User: What surface does the binder cover? The target is a DUF6950 domain-containing protein from a marine sediment metagenome, and the binder is a 64-residue minibinder.

Target sequence: MSTLVVRQRSWRPALLAWAIEVRGQPYVWGETDCGALVCKALRLQFGVELFAALPPWSSARSALRAWGVLLKEAGGGYATLLSRMGATEVRGRVRGRWPMGTILISREDVGPLPALGIYVDPIVVQSDQECGVQWSDPSTADIESAWLFEQVVLNHG

Starting binder: MTLRELLQEIYDALTGKNVDPDDVAVFLRAEADYYAEVTGLPAAEKERILGEFFAKVEEYARRR

Advisor: It covers a target helix bearing R12, P13, L16, A17 and I20, the neighboring D121, P122, I123 and W135, and a loop carrying V94, R95 and R97. The binder's first helix lies along the target helix, while its second reaches across the site. All structures and outcomes here come from a structural model: they are plausible predictions that no measurement has verified.

User: What does V19->I do? This binder loop residue rests against target I20.

Advisor: The mutant ranks worse, so the starting design stays. Isoleucine still meets I20, and the contacts do not explain the drop.

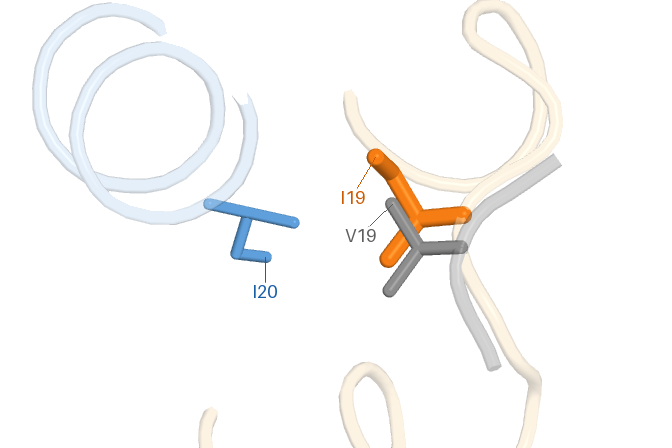
V19->I beside target I20, with the old side chain gray, the new one orange and target residues blue. Dashes in these pictures mark polar contacts in a single prediction; a bond that most other predictions lack is treated as absent in the text.

User: And Y34->R, in the second helix? The tyrosine grazes target R12, V94, R97, P99 and D121.

Advisor: It is predicted to be deleterious. The model cannot place this mutant reliably, perhaps because the new positive charge would sit near R12 and R97.

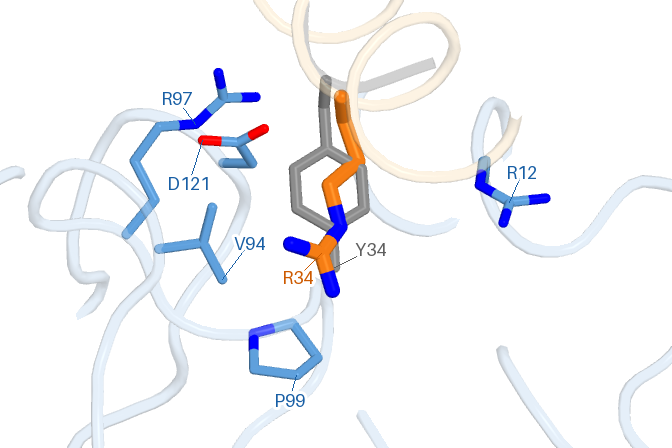
Y34->R with target R12, V94, R97, P99 and D121.

User: Binder E37 touches target V94 and forms a salt bridge with R95. What about E37->F?

Advisor: This is expected to be a weaker binder. Phenylalanine keeps both neighbors but cannot pair with a charge. Losing that bridge probably costs more than is gained from a new one between binder E9 and target R9.

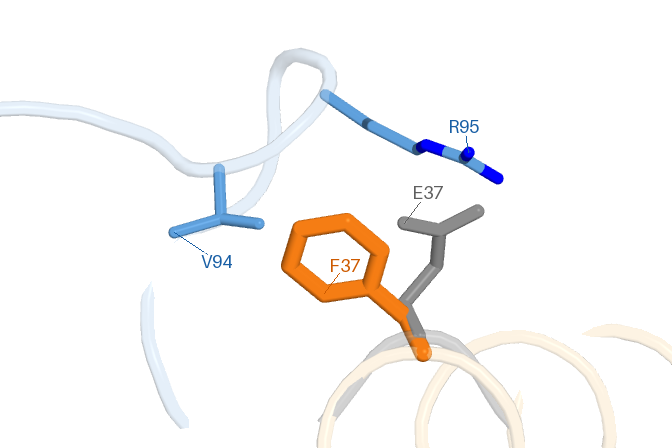
E37->F with target V94 and R95.

User: How about L14->W with Y34->L? Binder L14 sits against target L16, A17 and I20, while Y34 makes only light contacts.

Advisor: The pair is predicted to destabilize the complex greatly, and no dependable binding arrangement emerges. Tryptophan may be too bulky against the target helix, though either substitution could be responsible.

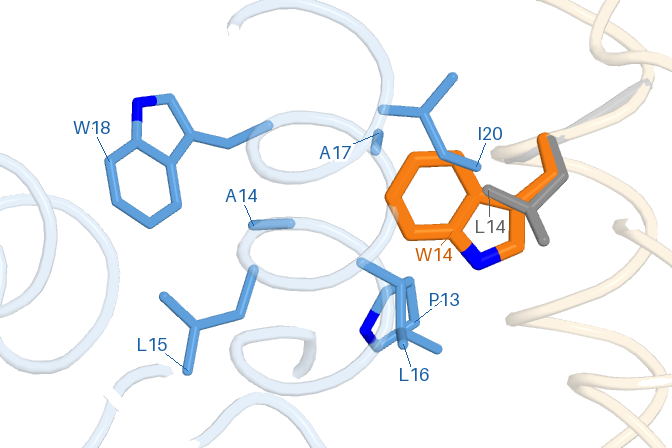
L14->W, laid onto the earlier design's pose, with target residues including L16, A17 and I20.

User: Binder V26, in the second helix, just brushes target P122. What does V26->F do?

Advisor: It is predicted to stabilize the complex greatly and becomes the best design so far. The ring lies against P122 and I123, and binder E31 now presses against target D121. Phenylalanine likely covers nonpolar surface that valine is too short to reach.

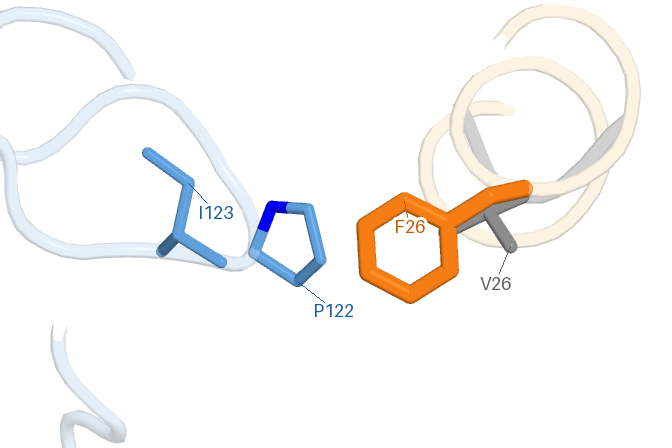
V26->F with target P122 and I123.

User: From that design, what about F26->Y with E31->D? F26 covers target P122 and I123, and E31 lies against the like-charged D121.

Advisor: The mutant ranks far worse, and its placement is uncertain. A hydroxyl may suit the nonpolar patch poorly, and aspartate shortens the reach while keeping the negative charge. Their effects cannot be separated.

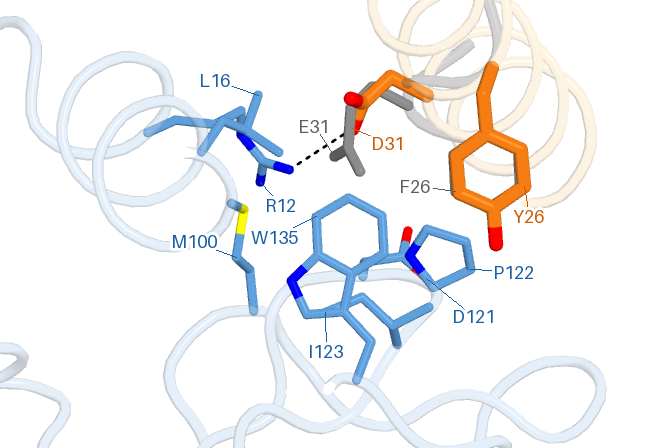
F26->Y and E31->D with target residues including D121, P122 and I123.

User: And E9->I with E31->Q? Binder E9 skims target R9, S10 and P13, and E31 still neighbors D121.

Advisor: A much weaker binder is expected. Isoleucine settles against P13, and glutamine hydrogen-bonds to the backbone of D121. These contacts look reasonable, but two negative charges disappear near an arginine-rich surface, which may matter more.

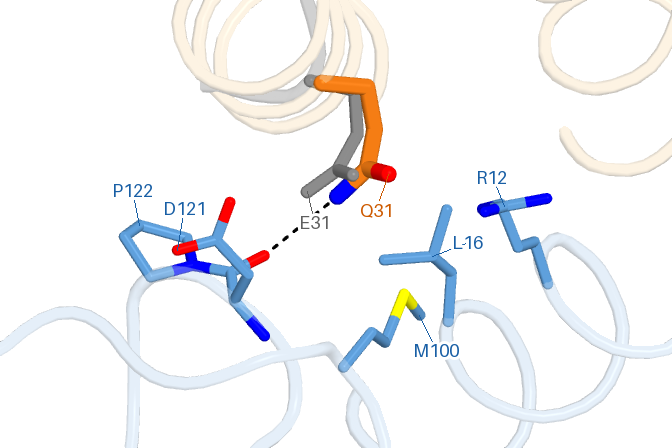
E31->Q with target R12, L16, M100, D121 and P122.

User: What about E31->R with Y34->F? The glutamate is next to target D121, and the tyrosine now leans on R97.

Advisor: Together they are predicted to be strongly deleterious, with no trustworthy pose. Arginine might complement D121, but it could also repel target R12. The missing tyrosine hydroxyl may contribute too.

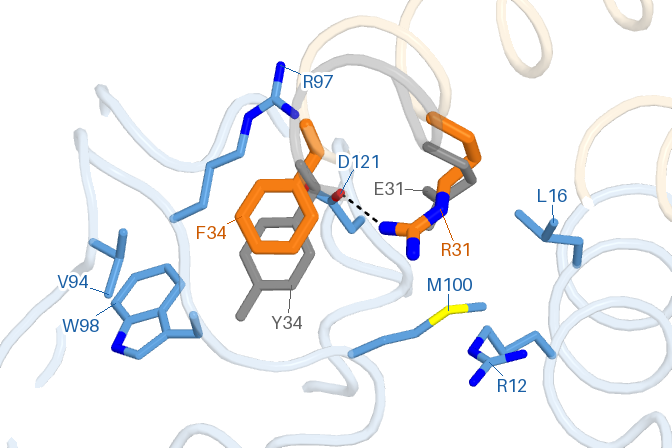
E31->R and Y34->F with target residues including R12, R97 and D121.

User: Binder V38 has no consistent contact with the target. What happens with V38->E?

Advisor: It is predicted to be neutral and is not carried forward. Glutamate finds no lasting partner either, which probably explains the tolerance.

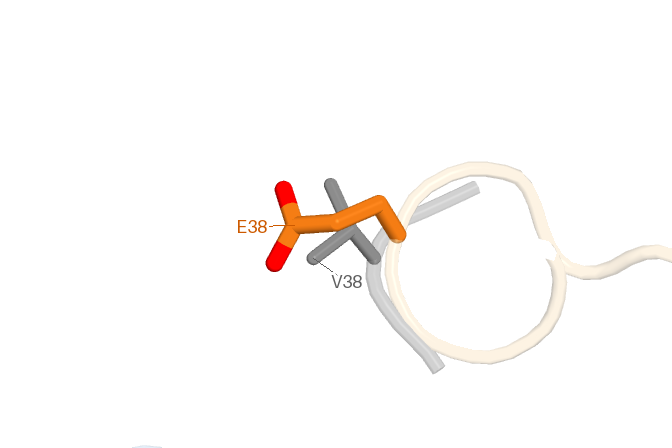
V38->E, with no target residue close enough to draw.

User: And F27->M with E31->A? Binder F27 contacts target L16, I20, P122, I123 and W135, while E31 adjoins D121.

Advisor: This mutant ranks far worse, and the model finds no convincing pose. Flexible methionine may fill that hydrophobic patch less well than a ring, but the loss of glutamate could matter as well.

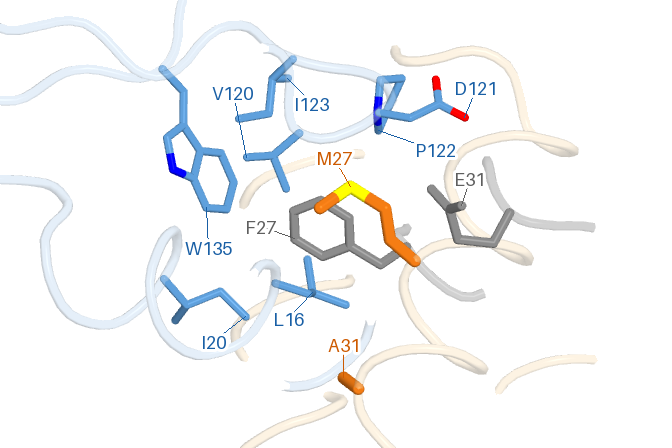
F27->M and E31->A with target residues including L16, I20, D121, P122, I123 and W135.

User: Binder I10, in the first helix, touches target L16. How does I10->V fare?

Advisor: It is predicted to destabilize the complex substantially. Valine still reaches L16, but binder E31 no longer rests against target D121. Removing one methyl group may loosen the fit, although the contacts hardly explain so large an effect.

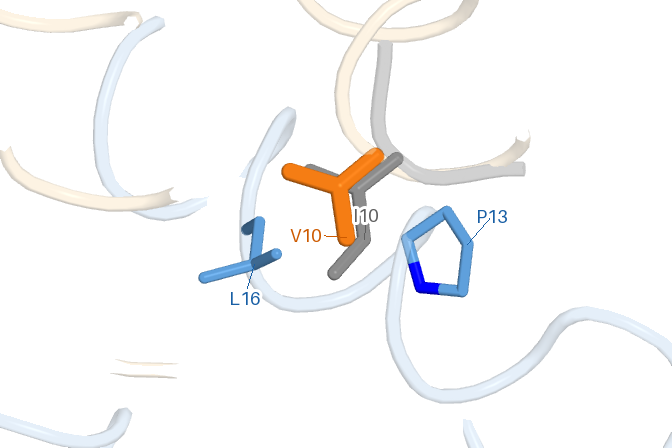
I10->V with target P13 and L16.

User: What about E9->Q with I10->M? Binder E9 lightly meets target R9, S10 and P13, and I10 meets L16.

Advisor: The mutant is expected to bind much more weakly, and its position on the target is unresolved. Alongside the valine result, this suggests isoleucine's particular shape matters, though the lost charge at position 9 clouds the comparison.

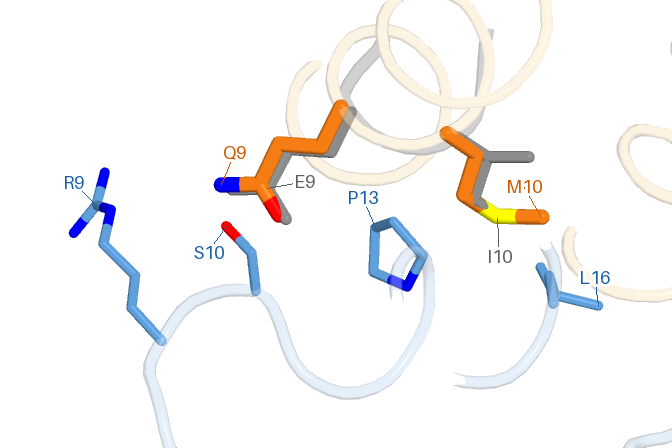
E9->Q and I10->M with target R9, S10, P13 and L16.

User: And E9->G with E31->H, replacing the binder glutamates near target P13 and D121, respectively?

Advisor: That ranks far worse. Glycine only grazes P13, while histidine contacts L16 and M100 and hydrogen-bonds to the D121 backbone. These gains apparently cannot offset losing both charges, and glycine may also weaken the binder's helix.

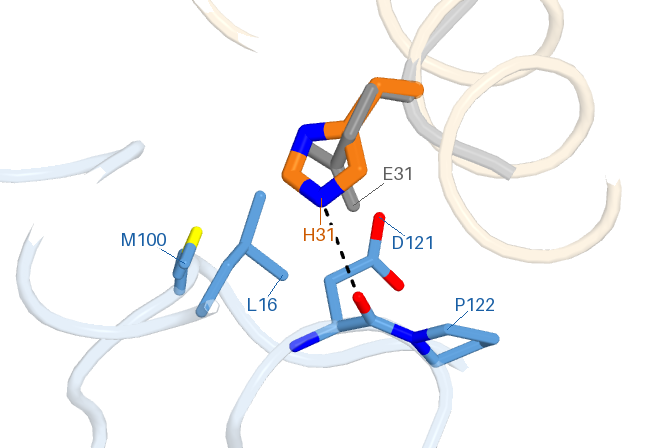
E31->H with target L16, M100, D121 and P122.

User: What do V19->H and D33->N do? Binder V19 touches target I20, and D33 brushes R97.

Advisor: They are predicted to be beneficial, giving a new best design so far. Histidine spans target A17, I20 and E21, while asparagine makes no steady contact. Binder D23 gains contact with target I20, F26 with W135, and Y34 with R12. Meanwhile, binder A30 loses its backbone hydrogen bond to R97, and E37 leaves V94. Histidine may suit this partly polar edge better than valine or isoleucine, but neither substitution is tested alone.

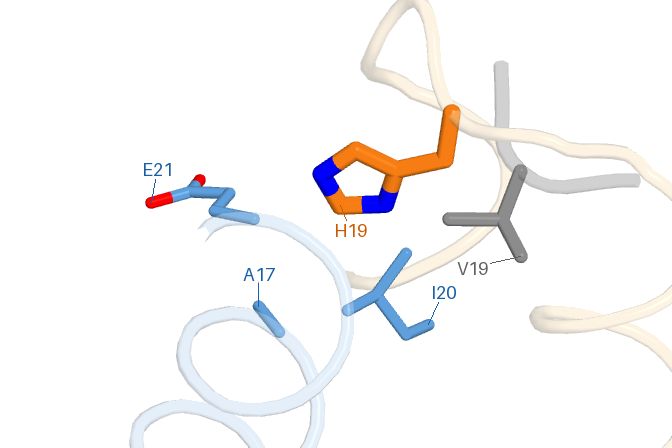
V19->H with target A17, I20 and E21.

User: Building on that, what about D22->S with A43->D? Neither binder residue steadily touches the target.

Advisor: The mutant ranks better and is now the best design so far. Neither new side chain engages the target, so contacts do not explain the gain. An effect on the binder's own helices is possible.

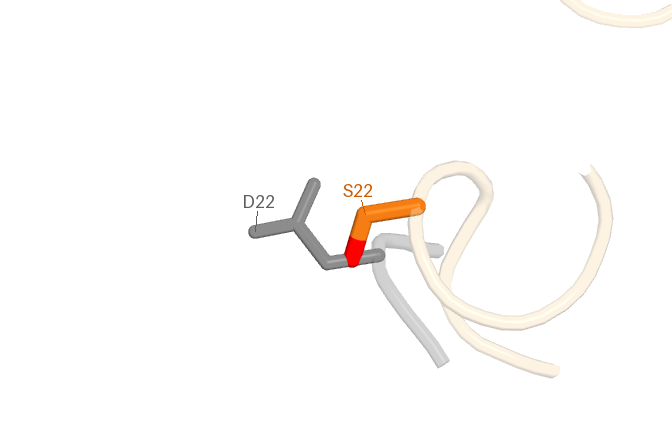
D22->S, with no target residue close enough to draw.

User: And E9->T with E37->K? Binder E9 now hydrogen-bonds to target S10 and touches P13, while E37 lies against R95 and forms a salt bridge with R97.

Advisor: The pair is predicted to destabilize the complex severely. Threonine merely skims P13, and lysine puts a positive charge near R97. Binder I10 gains contact with P13, but F27 loses I123. Repulsion replacing attraction is a likely cause, possibly compounded by the lost hydrogen bond.

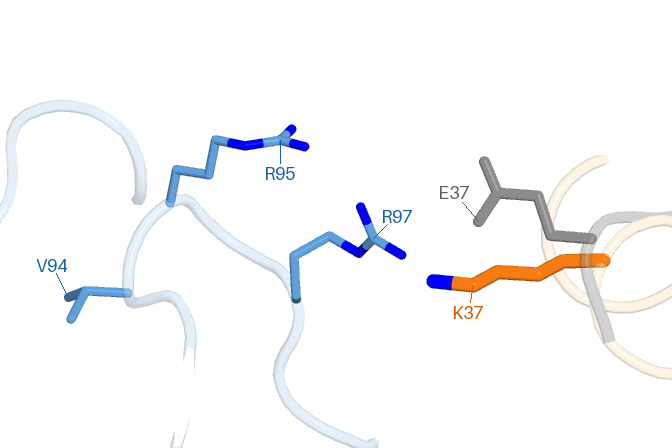
E37->K with target V94, R95 and R97.

User: What about F26->R with F27->R? Both binder rings contact target P122, I123 and W135, and F27 also reaches L16 and I20.

Advisor: A far weaker binder is expected, with no reliable docking. Charged side chains are probably costly to bury in this hydrophobic patch.

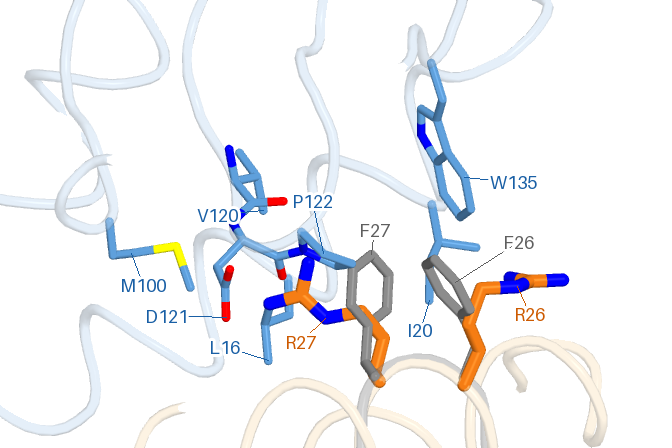
F26->R and F27->R, laid onto the earlier design's pose, with target residues including L16, I20, P122 and W135.

User: Which design is best overall?

Advisor: The one carrying V19->H, D22->S, V26->F, D33->N and A43->D. It ranks far better than the start, and its interface is predicted with confidence.

Final binder: MTLRELLQEIYDALTGKNHDPSDVAFFLRAEANYYAEVTGLPDAEKERILGEFFAKVEEYARRR

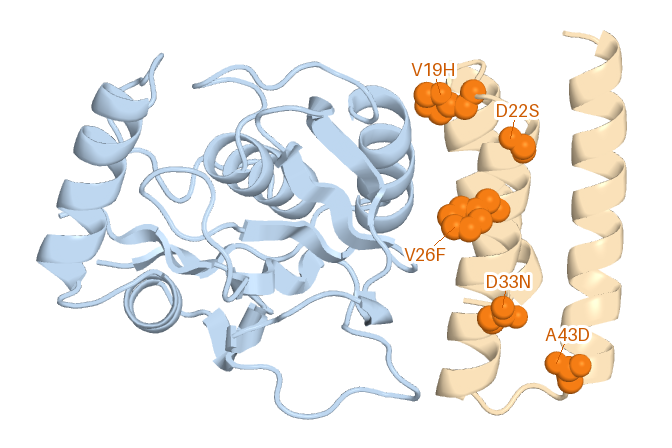
The whole final complex, with the target pale blue, the binder pale orange and side chains that differ from the start as orange spheres.

User: So what does this target want from a binder?

Advisor: The predictions favor a hydrophobic center with polar and acidic edges. Binder F26 and F27 cover target P122, I123 and W135, with F27 extending to L16 and I20. Binder I10 and L14 fit against the target helix. The clearest single-substitution evidence supports phenylalanine at 26 and isoleucine at 10.

Around that center, the favored design pairs binder E31 with target R12, E37 with R97, and K17 with E21. Binder E9 hydrogen-bonds to target S10, Y34 lies against R12 and R97, and H19 covers the edge near I20. Every mutant replacing E9 or E31 ranks far worse, though each carries a second substitution, so E31 seems worth keeping despite nearby D121.

The predictions argue against charging the central aromatic positions, shrinking I10, removing the acid at 37, or placing positive side chains near the target's arginines.